# Side-chain changes in a minibinder for SlyA

The surface this binder covers on SlyA, a transcriptional regulator from Rhodobacterales, is mostly helical, with leucines and aromatic rings lying among charged side chains. The binder has 85 residues and meets it with three helices.

Target sequence: MTPHQPDPHHILKSIAQLSRALRKVYDIRARDYGLSLARLEALLTISANEGLTQTDLADRLQIEAPTLNRTLDGLARDGFVERRPDPEDRRLRRVVLTDHARAEAGALFRFSETLRAELLAGIPTEELDAAEDTISRIFANLERLSFAEEAPDEQP

Starting binder: MRRLDDAAELNLAFAVLIFMELFEVFFEFDRIAAERGHADEFRRFKSRAVDVFLRYRRRGLNMRLYYLYFFRRLRDFLRRYLGIR

Computed backbone of the complex, before any changes:
């Protein structure tokens, strides 16, 4: 036991350092997939709204149809999306994820689970629960400082 | 040392992080919500989460604030519809 306790101000610095390290791990993963922000936004929108027509998708993304076509052409070339004819009107194309895109999303999920398990290995559950409570209380304090810019949310 | 556009790299890194988290949440909770009779509620949650994400992207807003917003919204959904803390 030291005669003087450690300076408690270290936790905010430690959280920031951990966040930066984790972002680097995920950033390397994104580059491995060759993803741009435009492609990520399209994939995310398609995944949340499968089967939209190209017109509906362009409206949701708020981009022009030629821009969307270029993005979808790239995603289709790389095996992430398919354009399928609408059963009711064969001139309409509906956009869906491929099995490859679903498999890659599953791989990202499994990668994140594996990383979490390795990072948390050997840490007792009660210590993780206490840390989570502490981080939640820090977030609550931060929300009080930022209340003028926040959308209304119920308090914890 | 070559000058990097650090702001653009950070925006891409945050967008990718958020994309991965949204995909993980969508992948994990689609079936759980459907099994518990809340598939429509979760579909609306997903669609709104994406619409807000796109607004933050278009307006150049702080993606870290979107990340905090998304996980608060997720926690509220899980508590209200799935009984998860």
């Amino acid at each position: 036991m030291t005669p003087h306790q450690p300076d408690p101000h270290h936790i905010l610095k430690s959280i920031a350092q951990l966040s930066r390290a984790l972002r680097k791990v995920y950033d390397i993963r994104a580059r491995d997939y060759g993803l741009s922000l435009a492609r990520l936004e399209a994939l995310l929108t398609i995944s949340a709204n499968e089967g939209l027509t190209q017109t509906d998708l362009a409206d949701r993304l708020q981009i022009e149809a030629p821009t969307l076509n270029r993005t979808l052409d790239g995603l289709a070339r790389d095996g992430f999306v398919e354009r399928r004819p609408d059963p009711e009107d064969r001139r309409l194309r509906r956009v869906v994820l491929t099995d490859h895109a679903r498999a890659e999303a599953g791989a990202l999920f499994r990668f994140s689970e594996t990383l979490r398990a390795e990072l948390l290995a050997g840490i007792p559950t009660e210590e993780l629960d206490a840390a989570e409570d502490t981080i939640s209380r820090i977030f609550a304090n931060l929300e009080r400082l930022s209340f003028a810019e926040e959308a209304p949310d119920e308090q914890p | 040392m070559r000058r990097l556009d650090d702001a653009a790299e950070l925006n891409l890194a945050f967008a990718v992080l958020i994309f991965m988290e949204l995909f993980e949440v969508f992948f994990e909770f689609d079936r759980i919500a459907a099994e518990r009779g809340h598939a429509d509620e979760f579909r609306r949650f997903k669609s709104r989460a994406v619409d807000v994400f796109l607004r933050y992207r278009r307006r150049g807003l702080n993606m870290r604030l979107y990340y905090l917003y998304f996980f608060r919204r997720l926690r509220d959904f899980l508590r209200r519809y799935l009984g998860i803390r």

At the start, the binder's first helix reaches target Tyr26, Leu44 and Phe109, its second lies against target Glu41, Thr45 and Leu61, and its third touches target Phe139. All structures here are predictions, and the binding outcomes are computed from them, not measured. Each design makes changes to the best binder so far, the incumbent, and is compared with it.

## Isoleucine in place of Phe27

What is the predicted effect of isoleucine in place of Phe27? Neutral. The ring rests on target Gly106 and Phe109, whereas isoleucine meets target Arg102 and Ala105 in a shifted pose. The new contacts may offset the lost ones, and the incumbent stays.

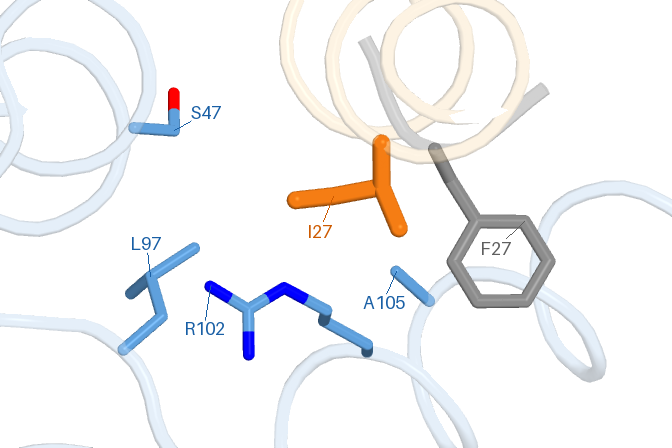
Isoleucine (orange) in place of Phe27 (gray, overlaid on the new pose), with target Arg102 and Ala105 in blue. Here and below, any dashes link polar atoms that lie close in one sampled model; the text goes by what most predictions agree on, which may be fewer bonds.

## Serine in place of Leu54

Good or bad for predicted binding: serine in place of Leu54? Bad. Leucine lies against target Glu41 and Leu61, and with serine the binder cannot be placed confidently. Serine is probably too short to fill that space.

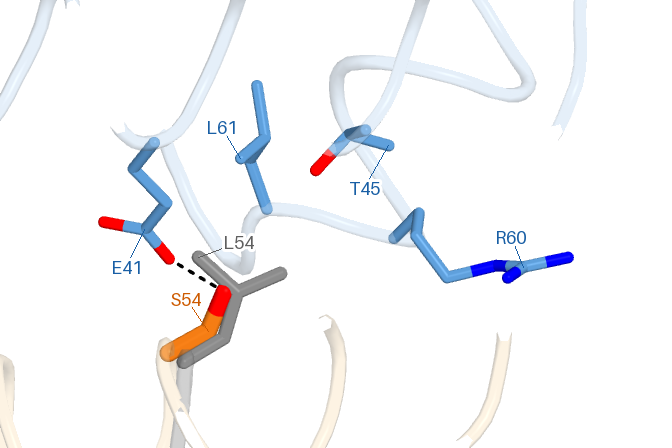
Serine in place of Leu54, with target Glu41 and Leu61.

## Phenylalanine in place of Met20, asparagine in place of Leu54

Are these changes likely to harm binding? No, they are predicted to be neutral, and neither is kept. Phenylalanine covers target Tyr26 and Leu108 as methionine does. Asparagine trades leucine's packing for a hydrogen bond to target Thr45, which may compensate.

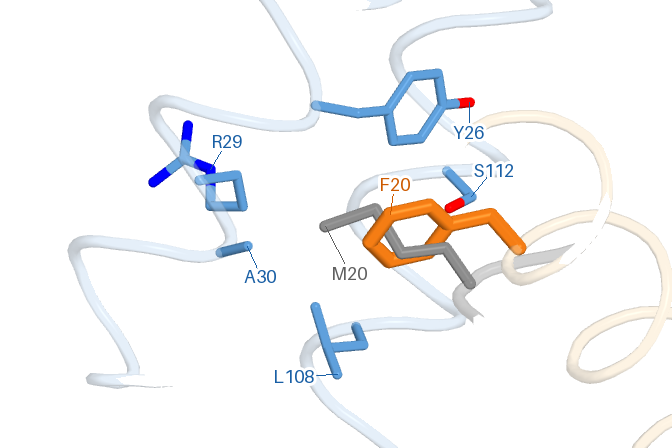
Phenylalanine in place of Met20, with target Tyr26 and Leu108.

## Lysine in place of Glu28, leucine in place of Arg64

Would swapping the incumbent for this design improve the binder? Yes, it is a predicted improvement, and both changes carry forward. Position 28 only grazes target Phe109 with either residue. Arg64 has no stable partner, while leucine settles against target Phe139. That nonpolar contact is a plausible cause, though neither change is tested alone.

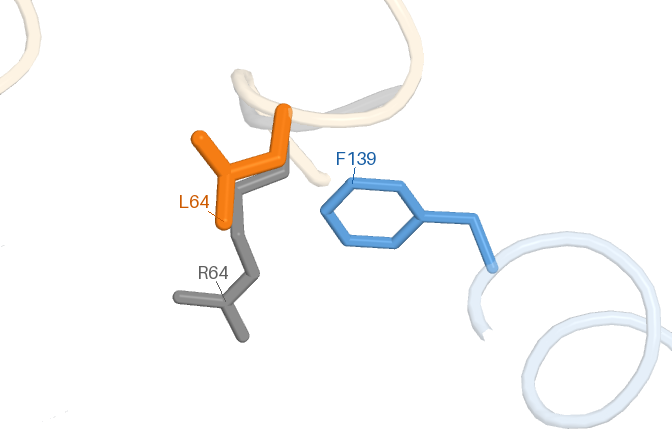
Leucine in place of Arg64, old binder overlaid on the new pose, with target Phe139.

## Glutamate in place of Phe14

Does glutamate in place of Phe14 affect predicted binding? It doesn't appear to. Both side chains lie against target Arg23, and glutamate adds a salt bridge. The cost of drawing charged groups out of water may cancel that attraction. Phe14 stays.

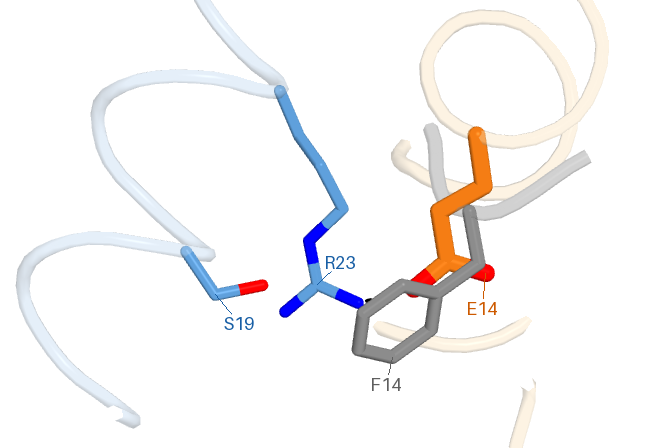
Glutamate in place of Phe14, with target Ser19 and Arg23.

## Tyrosine in place of Val50, isoleucine in place of Leu64

What is the effect of this pair on computed binding? Strongly negative. In the incumbent, Val50 nestles among target Leu44, Thr45 and Ala48, and Leu64 meets target Phe139. The new design has no reliable pose. Tyrosine may crowd its site, but the different branching of isoleucine could also matter.

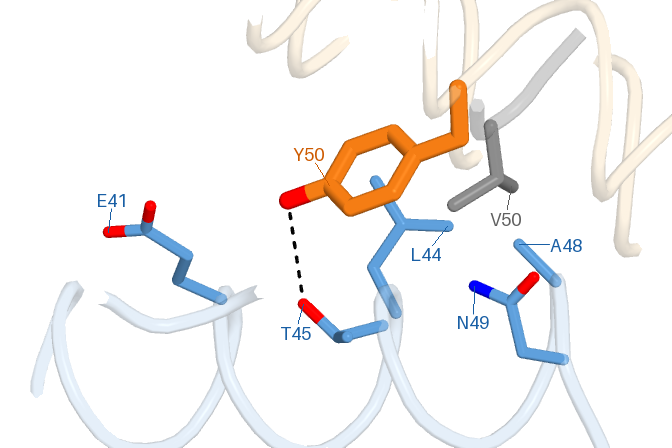
Tyrosine in place of Val50, with target Leu44, Thr45 and Ala48.

## Arginine in place of Leu12, tyrosine in place of Phe14

Are these changes good or bad for predicted binding? Neither, so the incumbent stands. Arginine gives up leucine's contact with target Leu37 for a salt bridge to target Asp27, but sits near the like charge of target Arg31. Tyrosine only brushes target Ser19 and Arg23, loosening phenylalanine's contact with the latter. Gains and losses seem to balance.

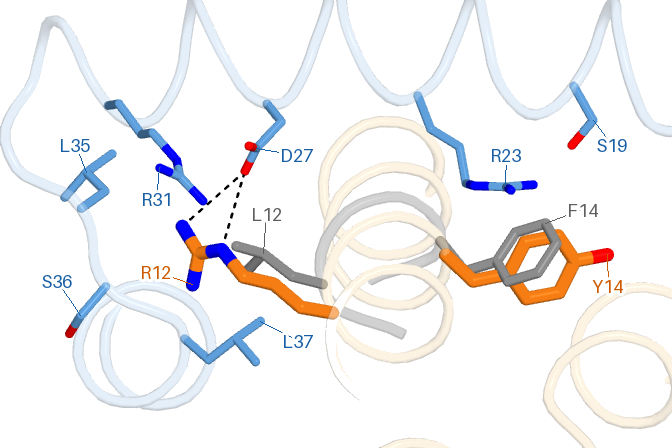
Arginine in place of Leu12 and tyrosine in place of Phe14, with target Arg23, Asp27 and Arg31.

## Tryptophan in place of Phe23, glutamate in place of Leu54

Is this combination likely to be harmful? Yes, predicted binding is far worse. Phe23 fits against target Ser47 and Ala105, and Leu54 against target Glu41 and Leu61, but no trustworthy arrangement emerges once both are replaced. Tryptophan may be too large, and glutamate may be repelled by target Glu41.

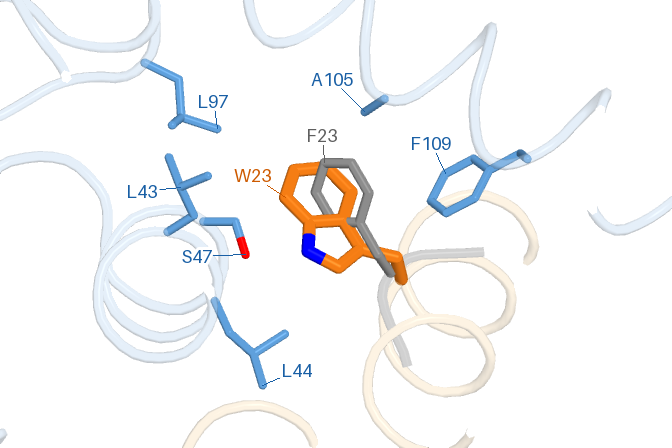
Tryptophan in place of Phe23, with target Ser47, Ala105 and Phe109.

## Aspartate in place of Glu24, phenylalanine in place of Leu54

Would this pair improve on the incumbent? No, it is a large predicted setback. Glu24 lies on target Phe109 and forms a salt bridge with target Arg116, which the shorter aspartate might not reach. A rigid ring may also fit poorly in leucine's space beside target Leu61. The new pose is too uncertain to confirm either idea.

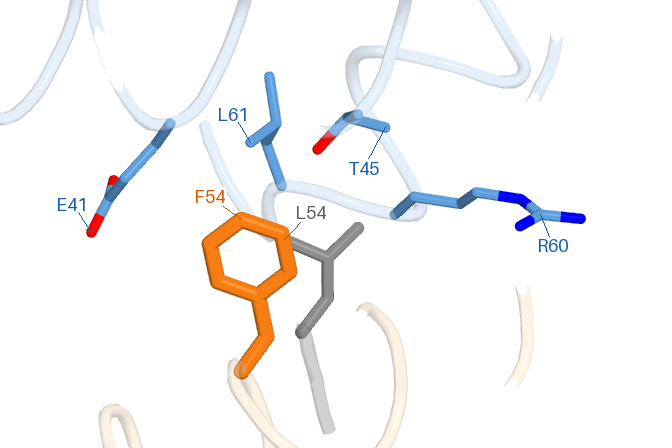
Phenylalanine in place of Leu54, with target Glu41 and Leu61.

## Phenylalanine in place of Val50, serine in place of Leu68

Do these changes affect how the binder holds SlyA? They seem to: modelled binding weakens greatly, and no dependable pose remains. Another ring at position 50 again suggests crowding near target Leu44 and Thr45. However, serine also removes the nonpolar bulk that Leu68 sets against target Phe139.

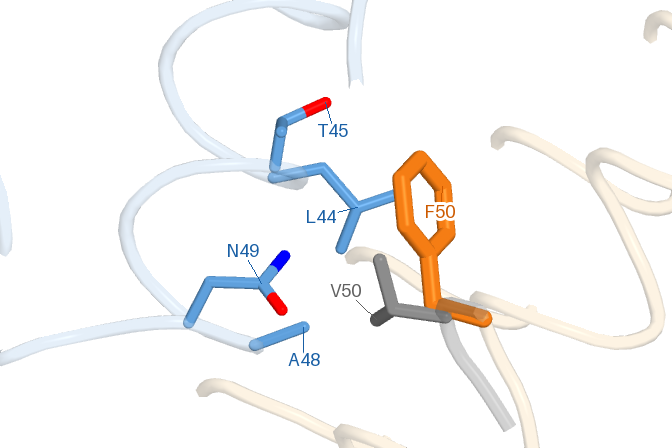
Phenylalanine in place of Val50, with target Leu44, Thr45 and Ala48.

## Tyrosine in place of Phe27

What is the predicted effect of tyrosine in place of Phe27? Positive, making this the new incumbent. Tyrosine keeps the ring's contacts with target Gly106 and Phe109 and adds target Ala105. Elsewhere, binder Leu10 gains target Ala16, and binder Leu12 and Val16 gain target Arg23, while Leu12 leaves target Leu37. The hydroxyl shows no hydrogen bond to SlyA, so the benefit may come from better seating of the first helix.

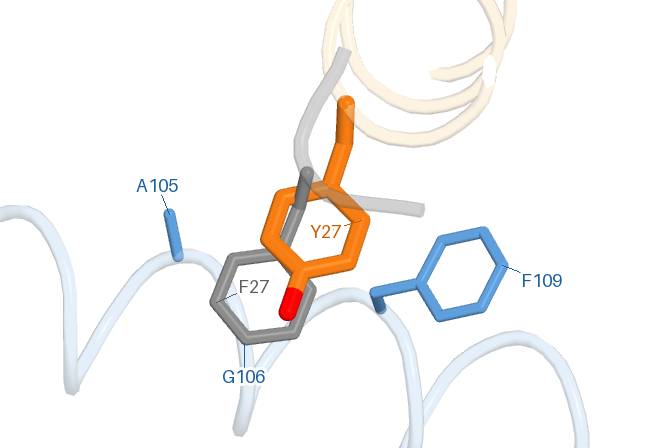
Tyrosine in place of Phe27, with target Ala105, Gly106 and Phe109.

## Threonine in place of Leu10, lysine in place of Arg48

Is this pair good or bad for computed binding? Bad. Threonine loses leucine's hold on target Ala16, and neighboring binder residues let go of target Ser19 and Arg23. Lysine reaches target Gln155, whereas arginine only skims target Asp153 and Glu154. The losses along the first helix probably outweigh that gain.

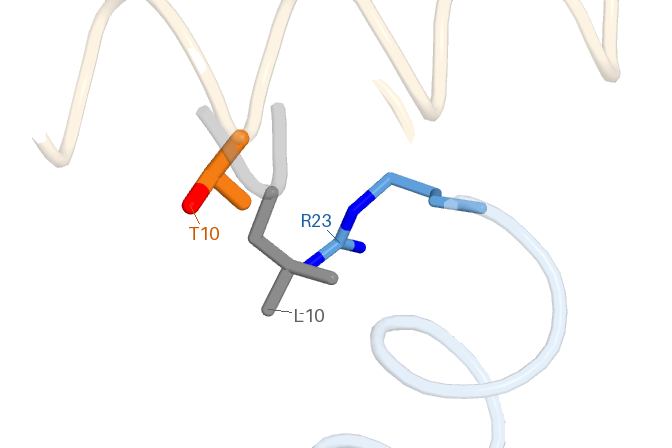
Threonine in place of Leu10, old binder overlaid on the new pose, with target Arg23.

## Glutamine in place of Arg57

Is glutamine in place of Arg57 likely to harm binding? Yes, harm is predicted. Arginine forms a salt bridge with target Glu41, while the shorter, uncharged glutamine scarcely reaches target Leu37 and Glu41. Losing the charge pair is the likely cause, though first-helix contacts with target Ser19 and Arg23 also slip.

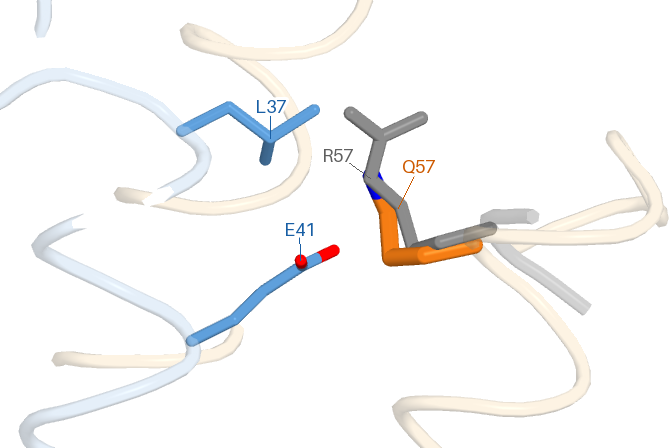
Glutamine in place of Arg57, with target Leu37 and Glu41.

## Alanine in place of Glu9, asparagine in place of Arg59

Would trading the incumbent for this design help? No, it is a predicted setback. Glu9 is only loosely near target Arg20 and Arg23, alanine just grazes the latter, and position 59 has no lasting target contact either way. These local contacts explain little, although packing is lost elsewhere, including that of binder Met20 on target Leu108.

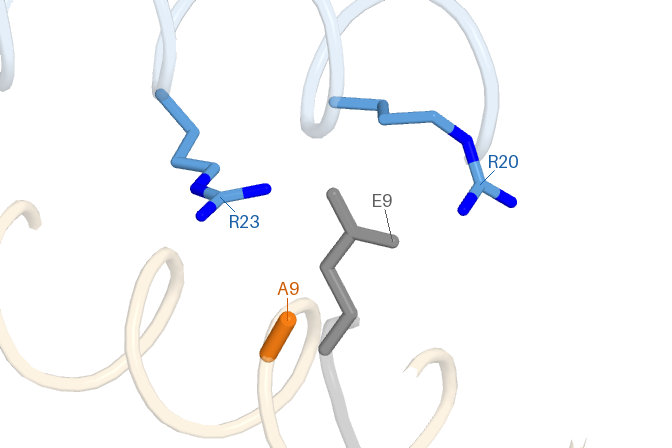
Alanine in place of Glu9, with target Arg20 and Arg23.

## Leucine in place of Tyr27

Does leucine in place of Tyr27 make a difference? It seems to: predicted binding weakens. Tyrosine spans target Ala105, Gly106 and Phe109, but leucine makes only glancing contact with target Arg102. The pose shifts, and the contacts with target Ala16 and Arg23 that came with tyrosine disappear, suggesting that it helps position the whole helix.

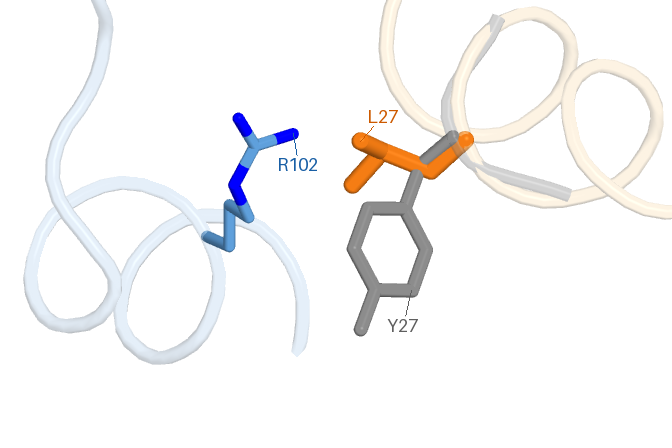
Leucine in place of Tyr27, old binder overlaid on the new pose, with target Arg102.

## Leucine in place of Val50, arginine in place of Phe71

What effect do these changes have on predicted binding? A strongly positive one, and both carry forward. Leucine keeps valine's contacts with target Leu44 and Thr45, though not Ala48, and binder Phe19 gains target Leu37 and Glu41. Position 71 has no steady partner on SlyA before or after. Leucine may fit better, or arginine may act indirectly through the binder's fold; their contributions cannot be separated.

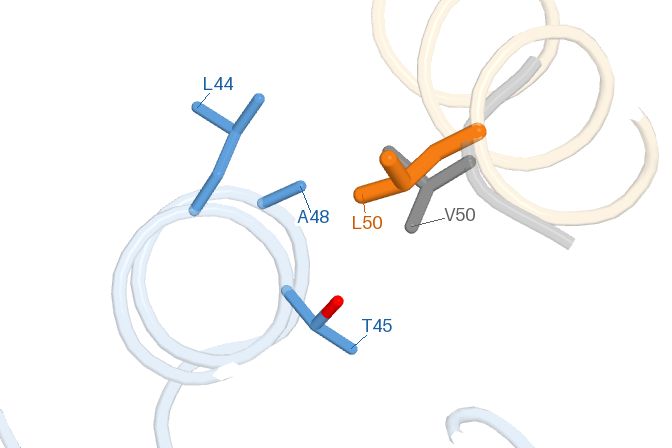
Leucine in place of Val50, with target Leu44, Thr45 and Ala48.

## Isoleucine in place of Leu54

Good or bad for modelled binding: isoleucine in place of Leu54? Neither. Isoleucine holds target Leu61 but loses target Glu41, against which binder Arg57 now packs. A nonpolar side chain of the same size seems to serve about as well, and Leu54 stays.

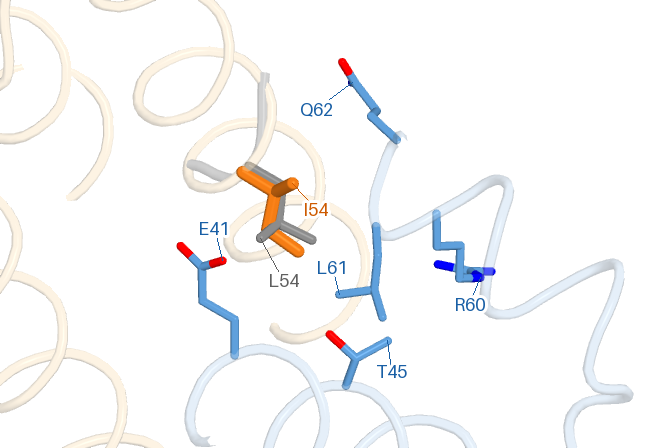
Isoleucine in place of Leu54, with target Glu41 and Leu61.

## The best design and what SlyA wants

The best design carries tyrosine in place of Phe27, lysine in place of Glu28, leucine in place of both Val50 and Arg64, and arginine in place of Phe71. Its interface is confidently modelled, and its predicted binding is far better than at the start.

Final binder: MRRLDDAAELNLAFAVLIFMELFEVFYKFDRIAAERGHADEFRRFKSRALDVFLRYRRRGLNMLLYYLYFRRRLRDFLRRYLGIR

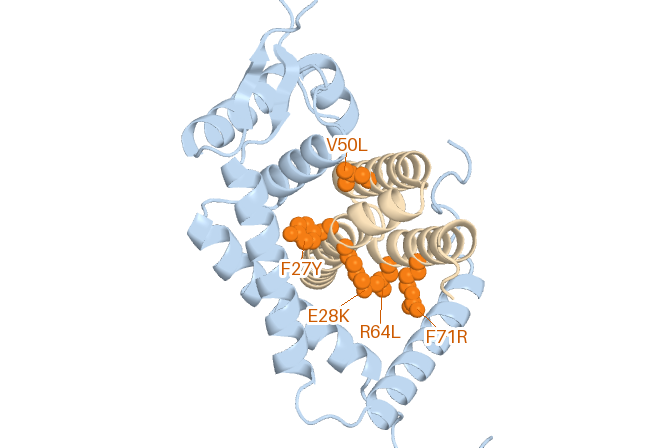
The final complex, with SlyA pale blue, the binder pale orange and side chains that differ from the start as orange spheres.

The predictions favor a largely nonpolar face on the first helix. Binder Leu10 meets target Ala16, binder Phe19 and Met20 cover target Leu44 and Tyr26 respectively, and binder Phe23 and Tyr27 lie against target Ala105 and Phe109. Tyrosine is the preferred residue among those tried at 27.

On the other helices, they favor medium-sized aliphatic side chains: at 50 against target Leu44 and Thr45, at 54 against target Leu61, and at 64 and 68 against target Phe139. Complementary charges border this packing, with binder Glu9 opposite target Arg20, binder Glu24 opposite target Arg116 and, best supported, binder Arg57 opposite target Glu41.

Single changes argue against serine at 54, leucine at 27 and glutamine at 57. Paired changes, where blame is less certain, warn against aromatic rings at 50, phenylalanine or glutamate at 54, tryptophan at 23, and shorter side chains at 9, 10, 24 and 68.